Engineer: The target is an excisionase family DNA binding protein from Maribacter: MLKKTTQVDHVSAEDLTRTILDGVEQKINAFEERLTSKEPPEFLNRNQVANYLGISLPTVHDWSKKGILKPYKIGNRVRYRREDIIATLERSRES

The starting nanobody, numbered sequentially along its chain, is: QVQLQESGGGLVQPGGSLRLSCAASGTRRLSYKVGWYRQAPGKERELVASISRSGNTVYAESVEGRFTISRDNVKNTLYLQMNSLKPEDTAMYYCRDLYRNSWGQGTQVTVSS

Modelled complex:
Amino acid sequence: MLKKTTQVDHVSAEDLTRTILDGVEQKINAFEERLTSKEPPEFLNRNQVANYLGISLPTVHDWSKKGILKPYKIGNRVRYRREDIIATLERSRES
Amino acid sequence: QVQLQESGGGLVQPGGSLRLSCAASGTRRLSYKVGWYRQAPGKERELVASISRSGNTVYAESVEGRFTISRDNVKNTLYLQMNSLKPEDTAMYYCRDLYRNSWGQGTQVTVSS
Repeated sequence: MLKKTTQVDHVSAEDLTRTILDGVEQKINAFEERLTSKEPPEFLNRNQVANYLGISLPTVHDWSKKGILKPYKIGNRVRYRREDIIATLERSRES
Repeated sequence: QVQLQESGGGLVQPGGSLRLSCAASGTRRLSYKVGWYRQAPGKERELVASISRSGNTVYAESVEGRFTISRDNVKNTLYLQMNSLKPEDTAMYYCRDLYRNSWGQGTQVTVSS
């Protein structure tokens, strides 16, 4: 009886609170991930880049080689940050 | 209030290695997406690598294969292992919590002979 009470105190309110808060945080993380799936994609493929910039696919390739576009690796796939593409478009239109 | 503190920067010779760390305080956990940015003198700040809580990674093509991002969700710490360093990697490196839009103060990495 007394030892069981002592063990409960060690696994006590602090430990239980931590466990509950960790569980809540996991659910919040999952919810945040679902919300971001509804936003414009952070990364674009070559076709999307060509469409955004009004250029051909070979030009997308050439600009990547020249450093005008910044390619990113996601696994084996090459992608472009939407923010970088928008910045490139804004510079082209303002010149 | 989330506070991010970078460490591990310094001066290193070409071909050398550094390991950057970013400790988060003011929160019980790093957000689900965190990353490293860098800014060289006279250039815009750029994403170097990011990692999700589930371990999905993104790398700038210029560092892929040389840099490895990782996170320790228990210690709330983000890491960047930088190998085969080149002079063009010289920059101020920033830790960023992408959802809270929080930035660290930065740690300088200088690669020169």

Analyst: Every structure and outcome here is predicted by computation rather than measured.

Engineer: How do the binder swaps R28Y, R29V and V58I compare with the start?

Analyst: They probably underperform it, so the start remains the parent. In CDR1, R28 grazes target E25 and R29 forms a salt bridge with it, while V58 in CDR2 nestles against target F43, Y72 and I74. The variant has no reliable pose, so lost charge and altered packing are both suspects.

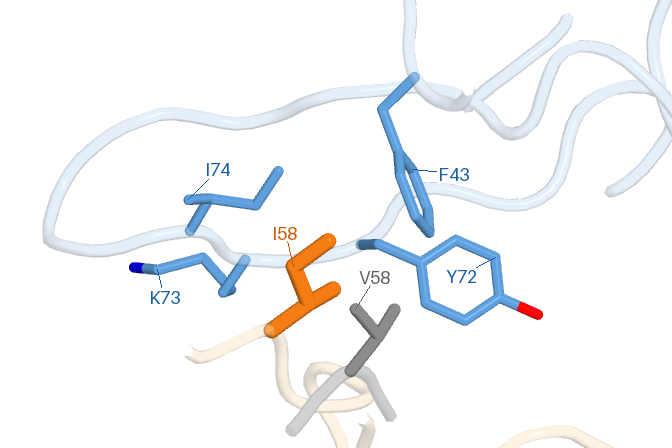
V58I is shown with the old side chain gray, the new one orange, and target F43, Y72, K73 and I74 blue. The close-ups each come from a single predicted structure, whose polar contacts are dashed; a bond that most other predictions lack is treated as absent in the text.

Engineer: Does Y32I help, hurt or do neither?

Analyst: It is predicted to be neutral and is not kept. Either side chain at this CDR1 position rests against target E33, suggesting the aromatic ring is dispensable. Binder E44 gains a salt bridge to target R91, without evident benefit.

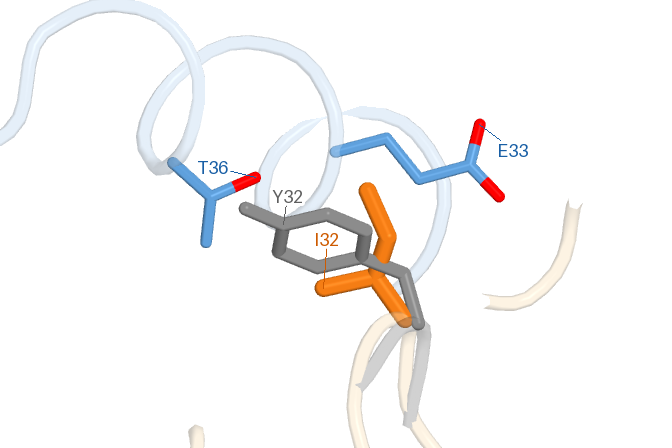
Y32I is shown near target E33 and T36, with the old binder laid onto the new pose.

Engineer: Does K33Y bind less well than the parent?

Analyst: Yes, far less well in the prediction. K33 in CDR1 forms a salt bridge with target E42, which uncharged tyrosine cannot replace. That is the likely cause, though the variant cannot be placed reliably.

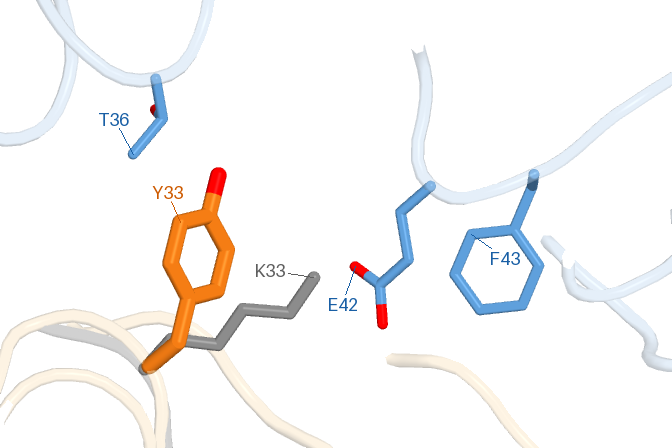
K33Y is laid onto the earlier pose beside target T36, E42 and F43.

Engineer: How do R28I and K33T fare against the parent?

Analyst: They probably fall far short, and the pose is again uncertain. Two quite different replacements for K33 now accompany large losses, pointing to its pairing with target E42, although R28I may contribute.

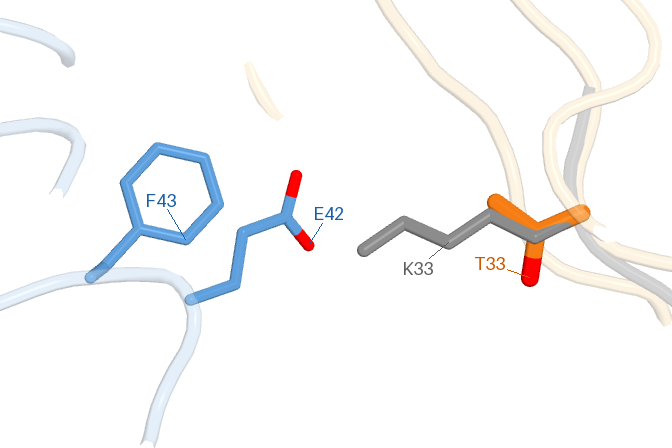
K33T is laid onto the earlier pose beside target E42 and F43.

Engineer: How would you rate Y59I?

Analyst: It is predicted to help and becomes the parent. This CDR2 position keeps its backbone-to-backbone hydrogen bond with target K73, while binder E64 gains a salt bridge to that lysine. Beta-branched isoleucine may favor the extended backbone needed along this target strand.

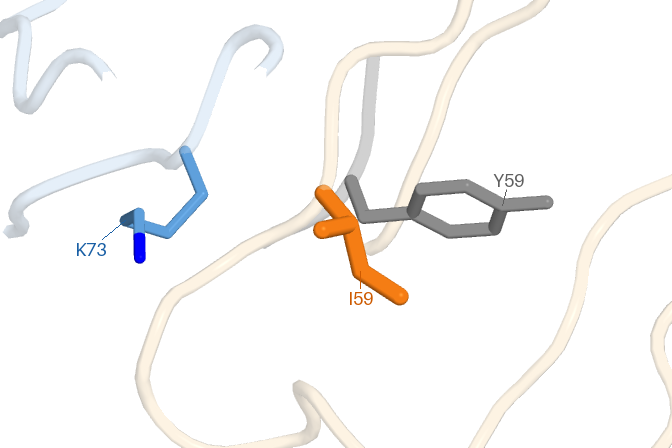
Y59I is shown beside target K73.

Engineer: Do Y32I, S52Q and T57P weaken binding?

Analyst: No, predicted binding improves, and all three carry forward. In this parent, Y32 lies against target E32, whereas I32 meets target E33 and T36. In CDR2, position 52 has no lasting contact before or after, and 57 still only skims target K73, I74 and G75. Binder N56 gains packing against target G75. No single swap can take the credit.

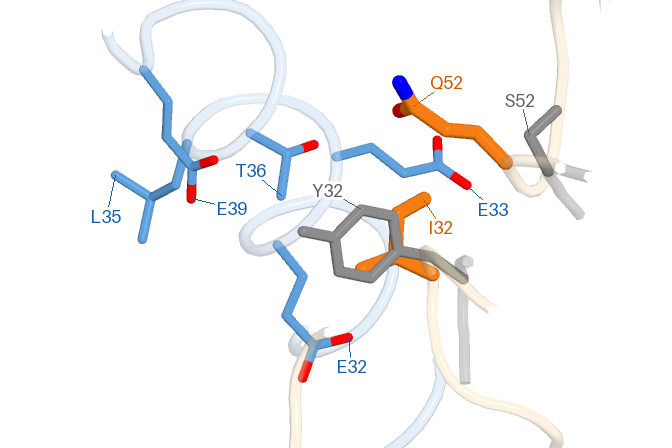
Y32I and S52Q are shown with target E32, E33, L35, T36 and E39.

Engineer: How do R28K and I59Y compare with this parent?

Analyst: They probably underperform it. R28 here forms a salt bridge with target D22, which lysine loses despite sharing its charge. Y59 keeps the backbone bond but undoes an earlier favorable swap. Binder E61 gains contact with target K73, while N56 leaves target G75. Either swap could be responsible.

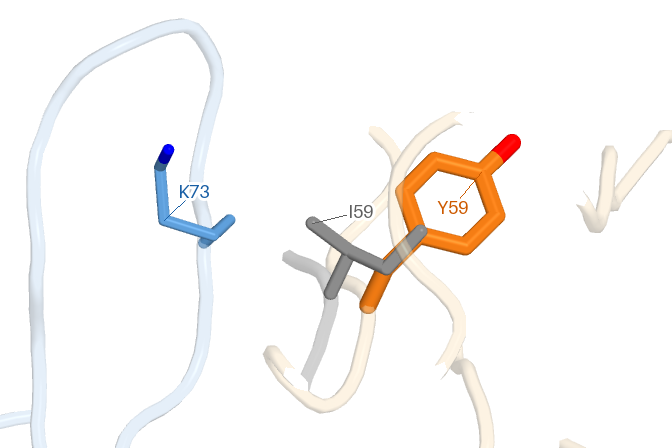
I59Y is shown beside target K73.

Engineer: Is R29N helpful, harmful or neutral?

Analyst: Neutral by prediction, so the parent stays. R29 lies against target E25 and N29, and the shorter asparagine holds neither. Those contacts seem to add little in this parent.

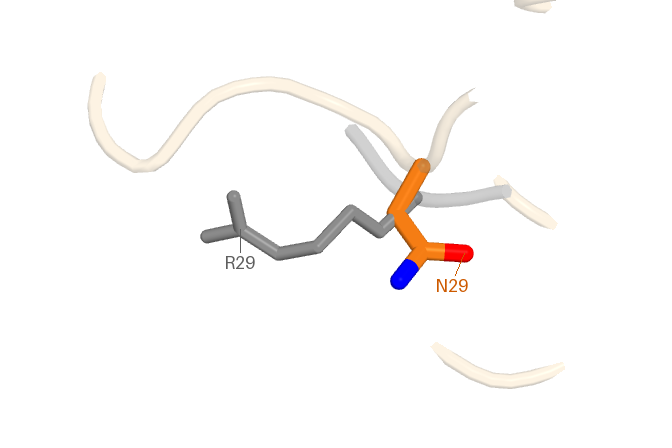
R29N is shown with the old binder laid onto the new pose and no target residue close enough to draw.

Engineer: Does the variant with I32L and V58Y bind less well?

Analyst: Yes, it is expected to bind far less well, and no trustworthy pose emerges. Tyrosine may be too bulky for valine's place among target F43, Y72 and I74. Leucine could also disturb the packing against target E33 and T36.

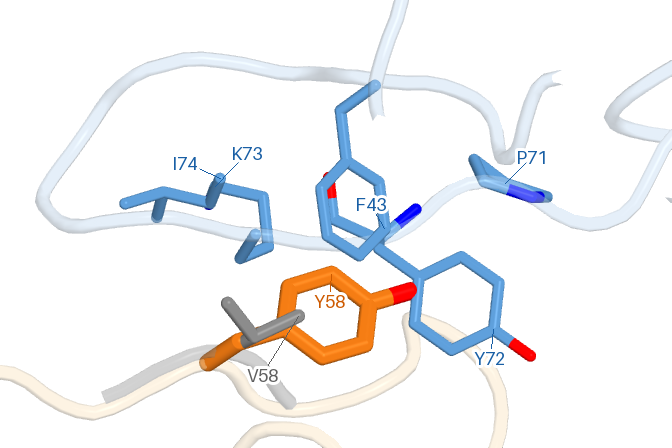
V58Y is laid onto the earlier pose among target F43, P71, Y72, K73 and I74.

Engineer: How do I32S, P57I and I59N affect the binder?

Analyst: It probably falls behind the parent. S32 trades packing against target E33 and T36 for hydrogen bonds to target E32, perhaps a poor exchange when water can supply such bonds. Positions 57 and 59 keep their contacts. Again, binder E61 meets target K73 and N56 loses target G75. This step cannot separate the causes.

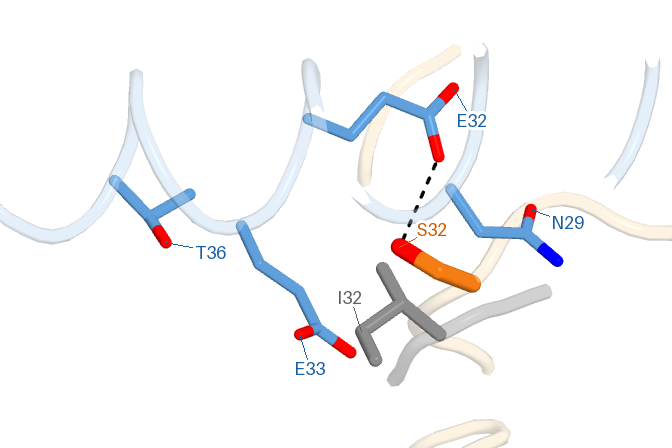
I32S is shown with target N29, E32, E33 and T36.

Engineer: Do P57K, V58S and I59T help or hurt?

Analyst: They are predicted to hurt badly, leaving no dependable pose. Small, polar serine probably cannot replace valine against target F43, Y72 and I74, but both neighboring swaps may also unsettle CDR2.

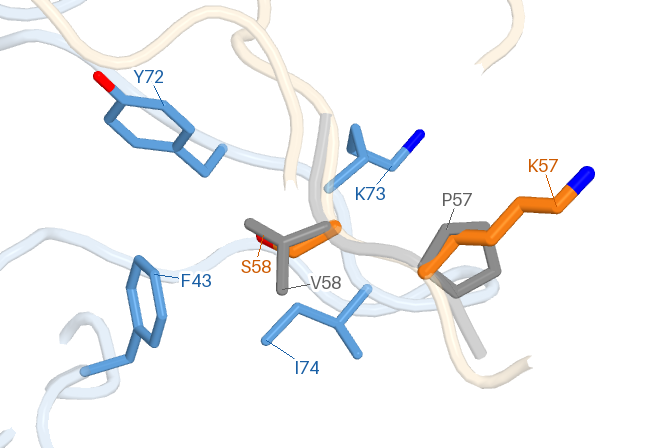
V58S and P57K are laid onto the earlier pose near target F43, Y72, K73 and I74.

Engineer: Does V58T alone weaken binding?

Analyst: Yes, modelled binding is far weaker. Threonine has nearly valine's shape and still touches target F43, Y72 and I74, but replaces a methyl with a hydroxyl. Burying that polar group in a hydrophobic patch is probably costly. Binder N56 also loses target G75.

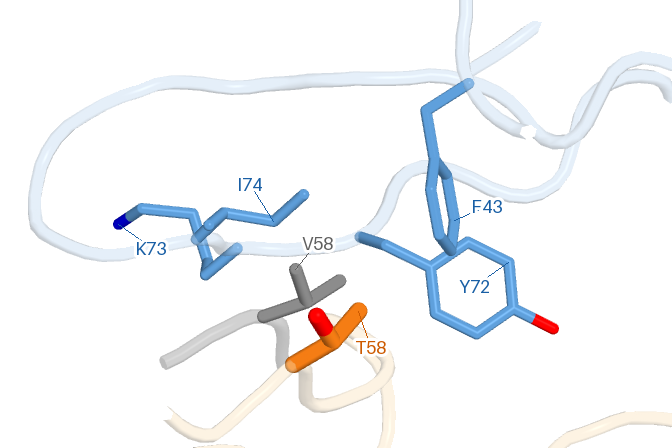
V58T is shown among target F43, Y72, K73 and I74.

Engineer: How do R53G and Y99I compare with the parent?

Analyst: They probably outperform it, and both are kept. In CDR2, G53 gives up arginine's packing against target N29 and E33 and its salt bridge to the latter. In CDR3, I99 retains contact with target E32. Binder I32 gains packing against target N29 and a backbone hydrogen bond to target E32, and Q52 hydrogen-bonds to target T36. Smaller side chains may let the loops settle against this helix.

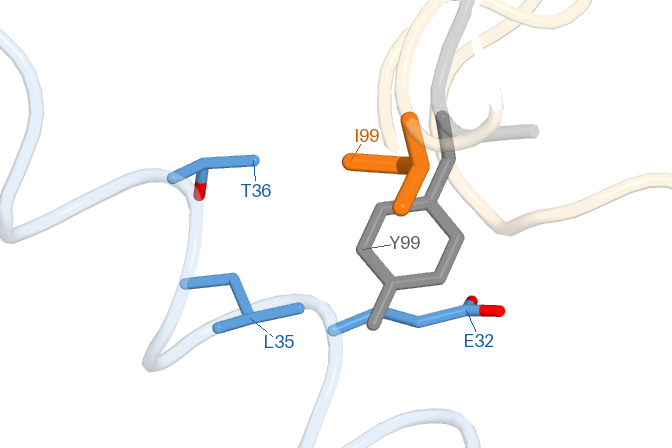
Y99I is shown with target E32, L35 and T36.

Engineer: How do L98N and R100K rate?

Analyst: They are predicted to help and join the parent. Both CDR3 positions lose contacts: L98's light touch on target E42 and R100's salt bridge with target E32. However, binder S31 now hydrogen-bonds to target E32, and framework L47 reaches target F43, so the benefit may be indirect.

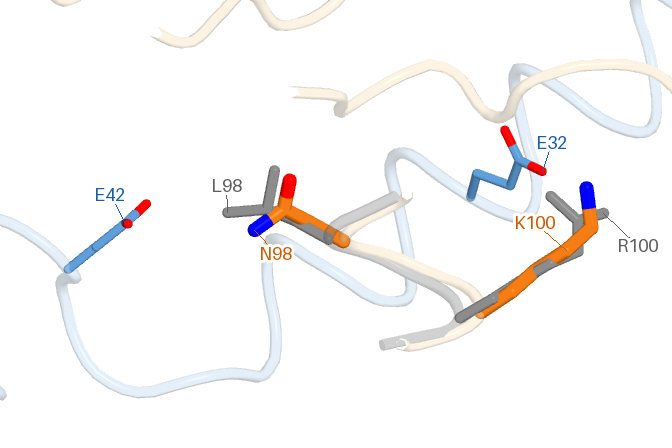
R100K and L98N are shown with target E32 and E42.

Engineer: Does adding I32M, N56V and I59M make it bind less well?

Analyst: Yes, predicted binding weakens. Flexible M32 loses isoleucine's hold on target N29, E32 and E33, and binder R29 loses target E25, I28 and N29. Position 56 shifts from target G75 to I74, M59 keeps the backbone bond, and binder E61 meets target K73. A looser grip on the helix is a plausible cause.

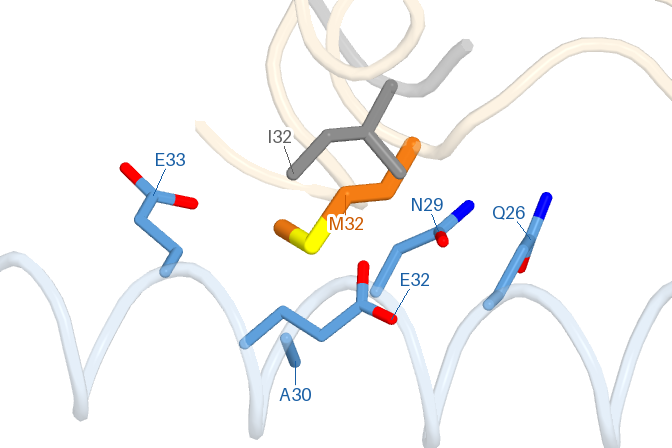
I32M is shown with target Q26, N29, A30, E32 and E33.

Engineer: How do V58I and I99Y fare against the parent?

Analyst: They probably underperform it by a wide margin. Both positions keep their partners, but binder S31 loses its bond to target E32, and N56 loses target G75. The larger side chains may push neighboring residues away, though neither swap is isolated.

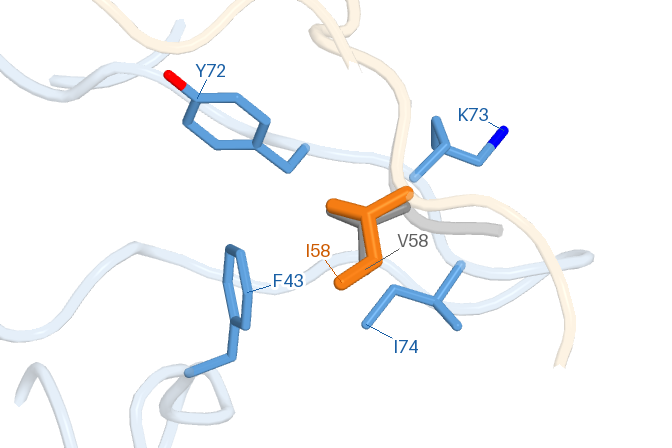
V58I is shown among target F43, Y72, K73 and I74.

Engineer: Does S31P help, hurt or make no difference?

Analyst: It is predicted to hurt, so the parent stands. The hydrogen bond to target E32 disappears, and binder R29 loses target E25, I28 and N29. Proline cannot donate a hydrogen bond, and its ring may reshape CDR1.

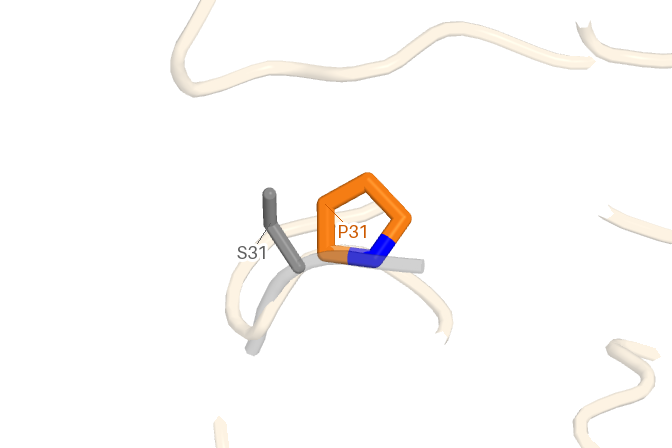
S31P is shown with the old binder laid onto the new pose and no target residue close enough to draw.

Engineer: Which design is best overall?

Analyst: The one carrying Y32I, S52Q, R53G, T57P, Y59I, L98N, Y99I and R100K. It has a confidently modelled interface and is predicted to be far better than the start: QVQLQESGGGLVQPGGSLRLSCAASGTRRLSIKVGWYRQAPGKERELVASIQGSGNPVIAESVEGRFTISRDNVKNTLYLQMNSLKPEDTAMYYCRDNIKNSWGQGTQVTVSS

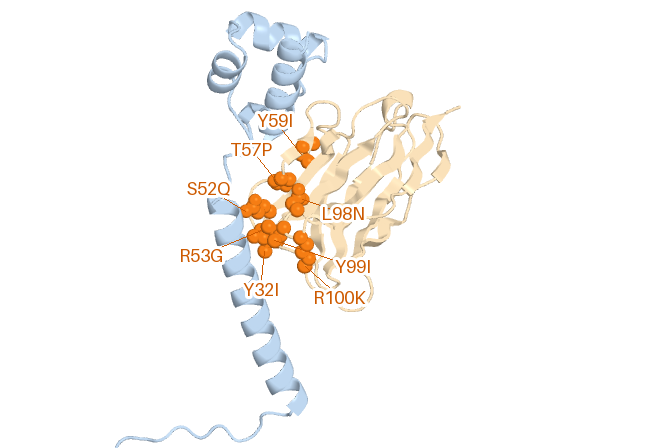
The final complex is shown with the target pale blue, the binder pale orange, and side chains changed from the start as orange spheres.

Engineer: What does this target want from a binder?

Analyst: The predictions favor valine at 58 against target F43, Y72 and I74, supported by binder L47 and A60. Alongside, binder I59 and E61 make backbone bonds to target K73 and P71. Lysine at 33 is favored opposite target E42, while binder E44, E46 and E64 pair with target R91, K70 and K73.

Along the target's acidic helix, they favor a hydrogen-bond donor at 31 and isoleucine at 32, with Q52, G53 and I99 supported only in combination. Binder R29 also contacts this helix, though it is dispensable in an earlier parent. The predictions discourage proline at 31, removing the charge at 33, and adding polarity or, less certainly, bulk at 58.